The target, a DUF3459 domain-containing protein from Bifidobacterium: HVEINAAEEFDDPGSVYSFYKKLIAMRHNNATIATGEWNLVAADSEQVYSFTRTSGDDTILVIVNLTDRTAQVPAEVAQLLEDGVGESQVLLSTYDAVHSVKSVARGELARWEGVMIQL

The starting binder, a nanobody: QVQLQESGGGLVQAGGSLRLSCAASGTISSDYIDGWYRQAPGKQREWVAGITVRGFTLYADFVKGRFTISRDNAKNTVFLQMNSLKPEDTAVYYCNRESIYDDGPEGPWGKGTQVTVSS

Here is the predicted structure of the unmutated complex.
Amino acid sequence: HVEINAAEEFDDPGSVYSFYKKLIAMRHNNATIATGEWNLVAADSEQVYSFTRTSGDDTILVIVNLTDRTAQVPAEVAQLLEDGVGESQVLLSTYDAVHSVKSVARGELARWEGVMIQL
Amino acid sequence: QVQLQESGGGLVQAGGSLRLSCAASGTISSDYIDGWYRQAPGKQREWVAGITVRGFTLYADFVKGRFTISRDNAKNTVFLQMNSLKPEDTAVYYCNRESIYDDGPEGPWGKGTQVTVSS
């Protein structure tokens, strides 16, 4: 669960709050985000909040580093990325798509980094 | 160290399609994102699309679903399928690779392949 101090991070495009607002807005244009089955992933991670939304063959993975320091991509998340068939695509990132593809490839997330991936 | 050669450019009418190829010499490595870039006369070179060895894809916002990047690892080749071409897509297109550990493409840049879209 993300909790943001509004005075410190309100409307910051690099913040987790801004990422979450954009994710909610994307529900208008993506049925899997809007109505797909929600599943928590790597629930034991203290730094990384991650979940999937699934509708038919579409799976969207969301990964958020909730801390102000580098976090390792949890093993369960890494396994989902390894198991993917076909092309995966970054749909949303706190930083930018290139940054987040590099983060995922290294197995690390920068501080406050959120990523939404079409699997 | 790695040599990248672009091909497949040409003259096409608006609404048409072209497929660009980027043939790489050397070893495939998961440490890089292969990308397409473009430069119109008098403008800065801009990133168009990227793909990892595993098939993660990313696109610049202006692509808007019109271009598809792909790769054939057996041929060590990256492709850019460009559909619904517009006159503003006219540019020299380059491929390059970017380390997942560093910022920006590694260079050197090749000669590129000219894409010209007539109205």
């Amino acid at each position: 669960h993300v909790e943001i101090n509004a005075a410190e991070e309100f409307d910051d495009p690099g913040s987790v709050y801004s990422f979450y607002k954009k994710l909610i807005a994307m529900r208008h244009n993506n049925a899997t985000i809007a109505t797909g089955e929600w599943n928590l992933v790597a629930a034991d991670s203290e730094q990384v909040y991650s979940f999937t939304r699934t509708s038919g063959d579409d799976t969207i993975l969301v990964i958020v580093n909730l801390t102000d320091r580098t976090a390792q991509v949890p093993a369960e998340v890494a396994q989902l990325l390894e198991d993917g068939v076909g092309e995966s695509q970054v749909l949303l990132s706190t930083y930018d798509a290139v940054h987040s593809v590099k983060s995922v490839a290294r197995g690390e997330l920068a501080r406050w980094e959120g990523v939404m991936i079409q699997l | 160290q790695v040599q990248l050669q672009e091909s497949g450019g040409g003259l096409v009418q608006a609404g048409g399609s072209l497929r660009l190829s980027c043939a790489a010499s050397g070893t495939i490595s998961s440490d890089y994102i292969d990308g397409w870039y473009r430069q119109a006369p008098g403008k800065q070179r801009e990133w168009v699309a990227g793909i990892t060895v595993r098939g993660f894809t990313l696109y610049a916002d202006f692509v808007k679903g019109r271009f598809t990047i792909s790769r054939d690892n057996a041929k060590n080749t990256v492709f850019l399928q460009m559909n619904s071409l517009k006159p503003e897509d006219t540019a020299v297109y380059y491929c390059n690779r970017e380390s997942i550990y560093d910022d920006g493409p590694e260079g050197p840049w090749g000669k590129g392949t000219q894409v010209t879209v007539s109205s």

The site joins a loop and strand of the target, G86 to V90, with a helical stretch from A97 to R106. The binder's CDR2 lies along the strand and reaches the helix, while CDR3 gathers around target K102 and R106. Numbering runs sequentially along each chain rather than following an antibody scheme.

All structures and binding outcomes here are computed predictions, and none comes from an assay. Each mutant is made from, and compared with, the best binder so far, called the baseline.

## Mutant 1

What does Y101F, in CDR3, do to predicted binding?

Prediction: The mutant is less likely to bind, by the model. Binder Y101 rests against target R106. Phenylalanine lacks only the hydroxyl, but the mutant cannot be placed reliably on the target, so contacts offer no explanation. The starting design remains the baseline.

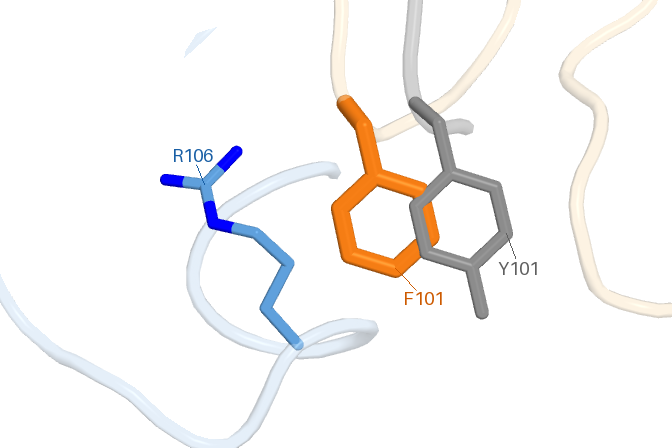
Y101F beside target R106, with the old side chain gray, the new one orange and the target's residues blue. Here and below, any dashes link polar atoms that lie close in one sampled model; the discussion ignores those that don't recur across predictions.

## Mutant 2

How does F56L, in CDR2, fare?

Prediction: The model finds binding more likely. Phenylalanine touches target L81, S88 and V104. Leucine gives up L81, keeps the others and adds target V90 and V101. A smaller, branched side chain probably fits better among the valines where strand meets helix. F56L joins the baseline.

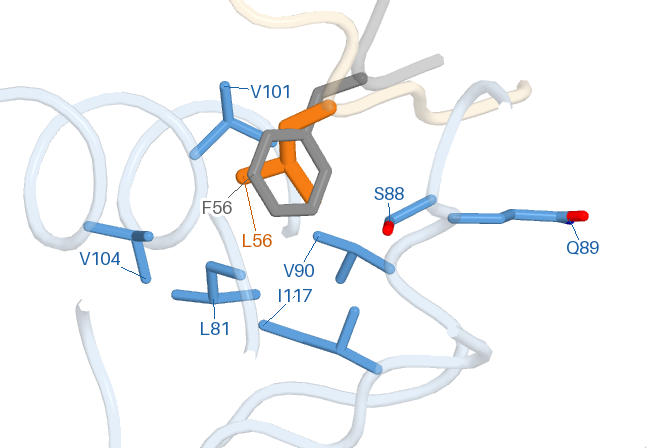
F56L among target L81, S88, V90, V101 and V104.

## Mutant 3

What follows from I51R/L56F, both in CDR2?

Prediction: Binding becomes less likely in the model. Binder I51 only grazes target E87, whereas arginine forms a salt bridge with it. The restored phenylalanine returns to target L81 and loses V90 and V101. Mutant 2 makes this reversal the likely cause, though the effect of I51R alone is unknown. Neither mutation is kept.

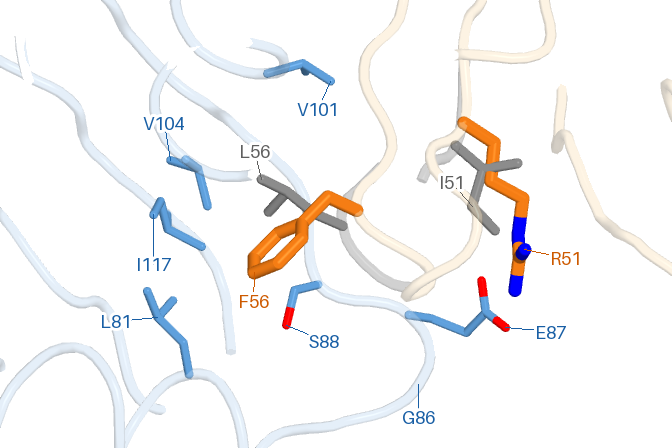
I51R/L56F with target L81, E87, S88, V101 and V104.

## Mutant 4

What happens with I33E/T57V, in CDR1 and CDR2?

Prediction: This pair is less likely to bind, by the model. Binder I33 sits against target V101 and K102, which glutamate merely brushes. Valine at binder position 57 preserves the backbone pairing with target S88 and V90 and adds contact with Q89, but lacks the hydroxyl that threonine offers to the S88 backbone. Either loss could matter, and both mutations are dropped.

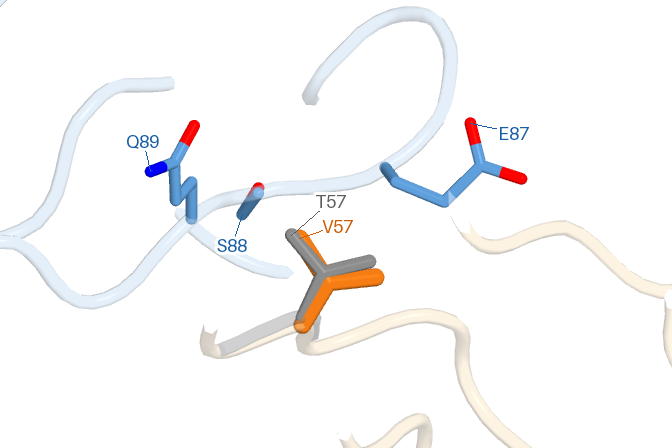
T57V beside target E87, S88 and Q89.

## Mutant 5

How does the model judge E98F, in CDR3?

Prediction: It judges the mutant less likely to bind. Binder E98 forms a salt bridge with target K102. Phenylalanine touches target V98 and K102 but cannot pair with the charge, and binder I100 also stops packing against that lysine. Nonpolar contact appears a poor substitute for the salt bridge, and E98 stays.

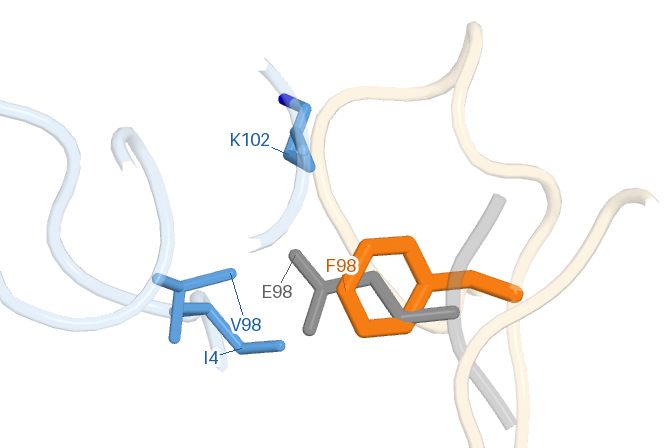
E98F with target I4, V98 and K102.

## Mutant 6

What is the effect of I33L, in CDR1?

Prediction: By the model, this mutant is more likely to bind. Both side chains lie against target V101 and K102, so the contacts do not explain the gain. Leucine branches farther from the backbone and may simply fit this surface better. The baseline now carries I33L/F56L.

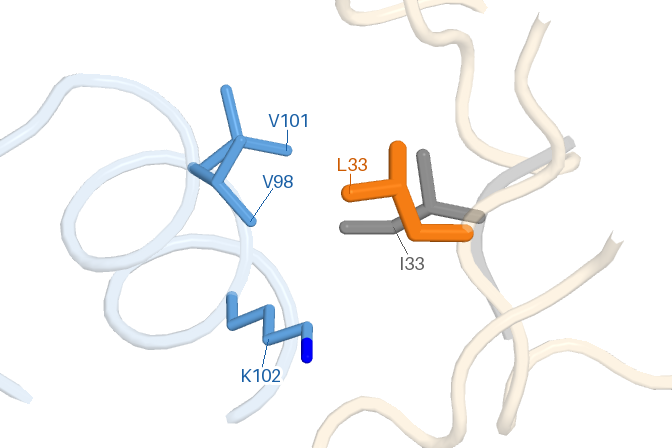
I33L near target V98, V101 and K102.

## Mutant 7

What comes of I100V, in CDR3?

Prediction: The modelled likelihood of binding is about the same. Valine is a carbon shorter, yet still meets target K102, A105 and R106, and its backbone still hydrogen-bonds to R106. The extra carbon seems to add little. The baseline keeps I100.

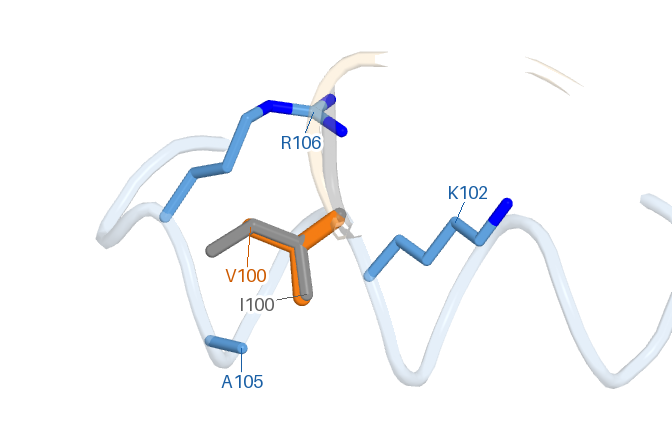
I100V with target K102, A105 and R106.

## Mutant 8

Where does L58E, in CDR2, leave the design?

Prediction: It is about as likely to bind as before, by the model. Leucine touches target A97, V98 and V101. Glutamate trades V98 for V90 and hydrogen-bonds to the V101 backbone. Elsewhere, binder W47, L56 and K64 gain contact with target A97, Q89 and L91 respectively, while L56 leaves target I117 and binder S99 loses its hydrogen bond to target K102. Gains and losses may cancel, and the mutation is not kept.

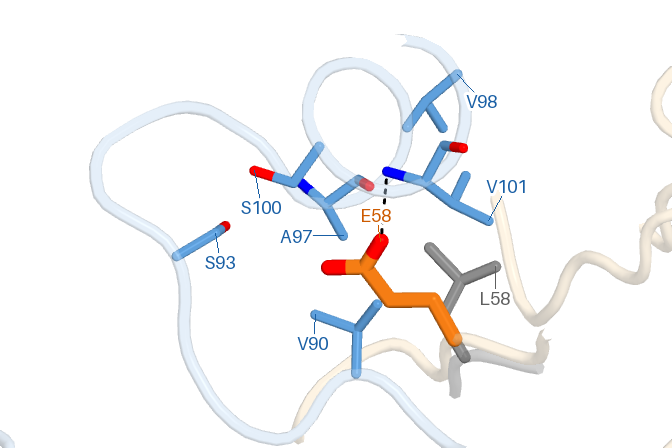
L58E among target V90, A97, V98 and V101.

## Mutant 9

How does L56D/I100F, spanning CDR2 and CDR3, compare?

Prediction: The model makes binding far less likely. No dependable arrangement of the complex emerges, so the new contacts are unknown. Aspartate would bring a charge among target V90, V101 and V104, and phenylalanine might crowd the helix near target A105. Their effects cannot be separated, and neither is kept.

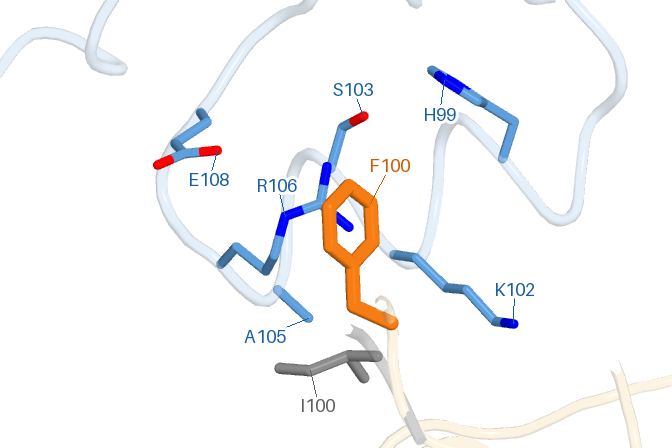
I100F laid onto the baseline's pose, near target K102, A105 and R106.

## Mutant 10

What results from L58A/D102E, in CDR2 and CDR3?

Prediction: Together they make binding more likely, by the model. Alanine keeps target A97 and V101 and exchanges V98 for V90. Binder W47, in the framework, gains target A97, while binder L56 loses target I117. Binder E102 makes the same backbone hydrogen bond to target K102 as aspartate does.

A small residue at position 58 may let the surfaces settle together, but L58E shows similar shifts without a gain, and neither mutation is tested alone. Both enter the baseline.

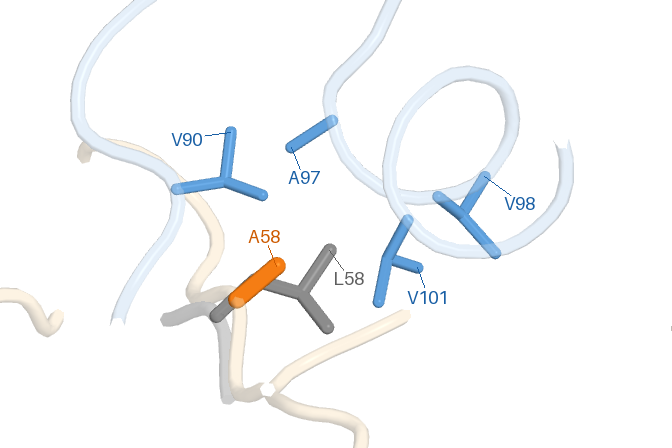
L58A among target V90, A97, V98 and V101.

## Mutant 11

What does G104S, in CDR3, bring?

Prediction: The model sees no real change in the likelihood of binding. Glycine only skims target K102, and serine finds no lasting contact, which suggests a peripheral position. Binder S99 loses its hydrogen bond to K102 at no evident cost. G104 stays.

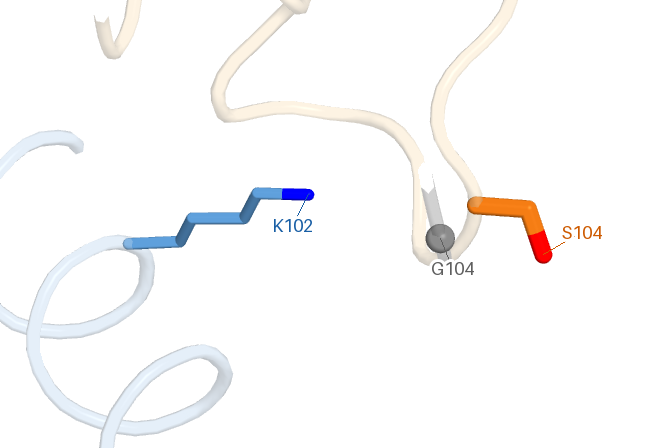
G104S near target K102.

## Mutant 12

How do the neighbouring CDR2 mutations L56W/T57Q fare?

Prediction: This mutant is far less likely to bind, by the model. Tryptophan reaches target L81 and A105 but loses Q89, V90 and V101, echoing phenylalanine here. Glutamine retains the backbone pairing but loses threonine's contact with target E87 and its side-chain bond to S88. Binder G55 also loses its bond to S88. A bulky ring may displace CDR2, though either mutation could contribute. The baseline stands.

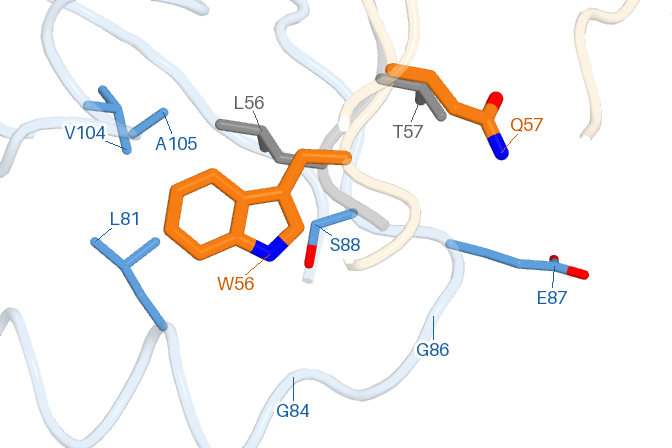
L56W/T57Q with target L81, E87, S88, V104 and A105.

## Mutant 13

What does the model make of G104M, in CDR3?

Prediction: Modelled binding is about as likely as for the baseline. Where glycine grazes target K102, methionine has no consistent partner. The salt bridge from binder R54 to target E82 disappears, as does the bond from binder S99 to K102, suggesting that neither is essential. G104M is set aside.

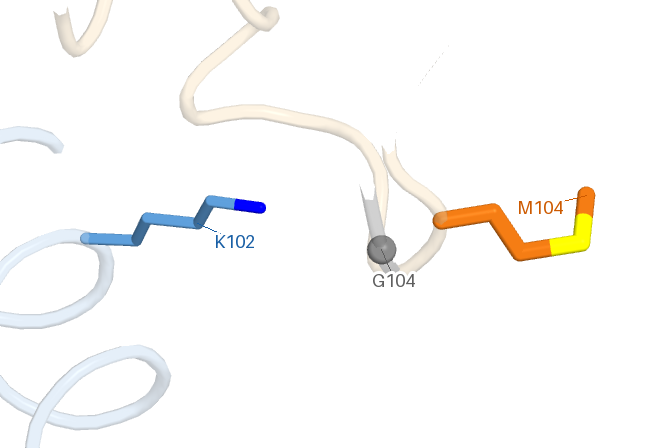
G104M near target K102.

## Mutant 14

What is the outcome of T57R, in CDR2?

Prediction: The chance of binding holds roughly level in the model. Arginine preserves the backbone pairing with target S88 and V90 and, like threonine, bonds through its side chain to the S88 backbone. It adds a salt bridge and a hydrogen bond with target E87, but binder G55 loses its bond to S88. That loss, or the cost of ordering a long side chain, may offset the gain. T57 stays.

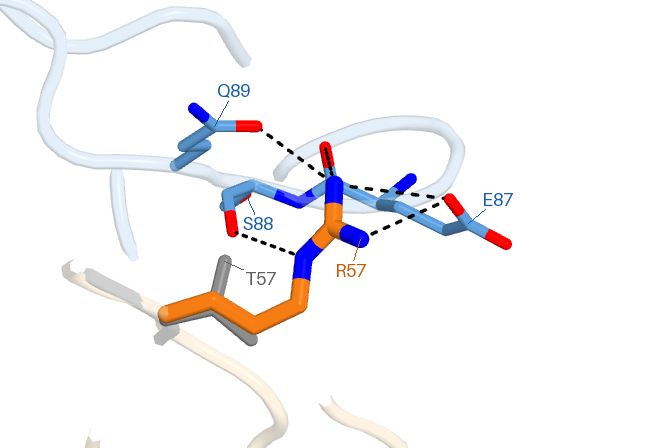
T57R beside target E87, S88 and Q89.

## Mutant 15

How does Y101F, in CDR3, fare on the present baseline?

Prediction: The model rates it about equally likely to bind. Phenylalanine lies against target R106 as tyrosine does, although binder R54 no longer packs against target E82. The hydroxyl seems dispensable here, so the setback in mutant 1 may depend on the surrounding sequence. Y101 is retained.

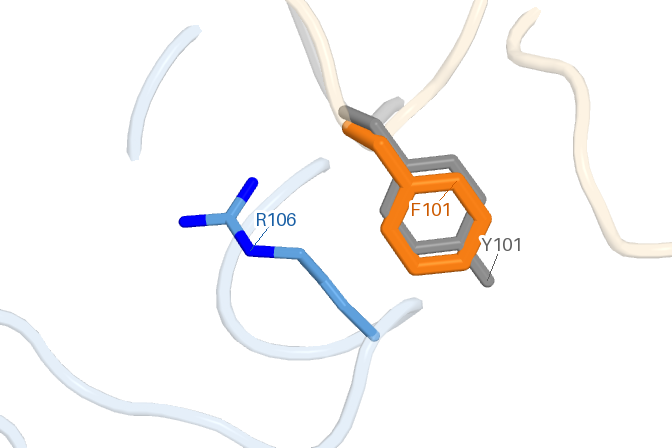
Y101F beside target R106.

## Mutant 16

What happens with S99N, in CDR3?

Prediction: Binding is neither clearly more nor less likely, by the model. The serine backbone hydrogen-bonds to target K102, which asparagine hardly reaches. As in mutants 8, 11 and 13, losing this bond appears to cost little. S99 stays.

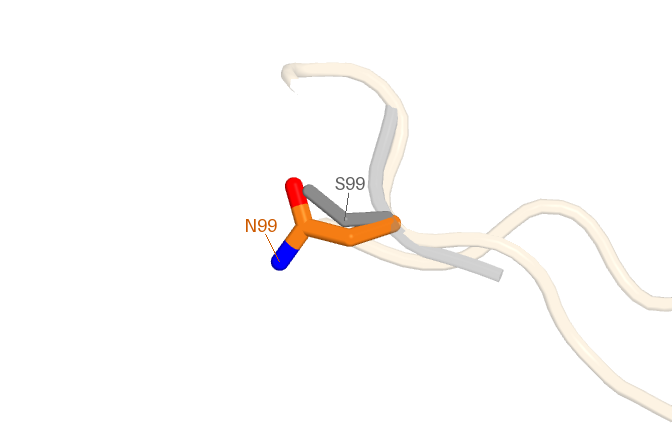
S99N, with no target residue near enough to be drawn.

## What the target wants

The best design overall is mutant 10, carrying I33L/F56L/L58A/D102E. By the model, it is far more likely to bind than the starting nanobody, and its interface is predicted with confidence.

Its sequence: QVQLQESGGGLVQAGGSLRLSCAASGTISSDYLDGWYRQAPGKQREWVAGITVRGLTAYADFVKGRFTISRDNAKNTVFLQMNSLKPEDTAVYYCNRESIYEDGPEGPWGKGTQVTVSS

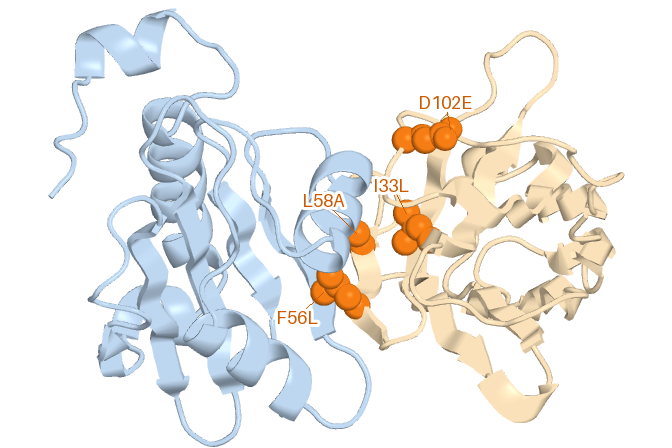
The final complex, with the target pale blue, the binder pale orange and the side chains of I33L/F56L/L58A/D102E as orange spheres.

The predictions favor a CDR2 whose backbone pairs with target S88 and V90, with leucine at binder position 56 fitting among target V90, V101 and V104. At position 57, threonine and arginine both serve, each able to hydrogen-bond to the target backbone. Alanine at 58 is favored in combination with glutamate at 102.

Along the helix, they favor leucine at binder position 33 against target V101 and K102, and glutamate at binder position 98 to pair with K102. Isoleucine or valine at binder position 100 covers target A105 and R106. An aromatic ring at binder position 101 also meets R106, with tyrosine the safer choice. Binder positions 99 and 104 tolerate the substitutions tried.

The predictions disfavor phenylalanine at binder position 56 or in place of E98. Tryptophan or aspartate at 56, glutamate at 33, valine or glutamine at 57 and phenylalanine at 100 also warrant caution, although each is seen only alongside another mutation. New salt bridges to target E87 bring no net predicted gain in the mutants that form them.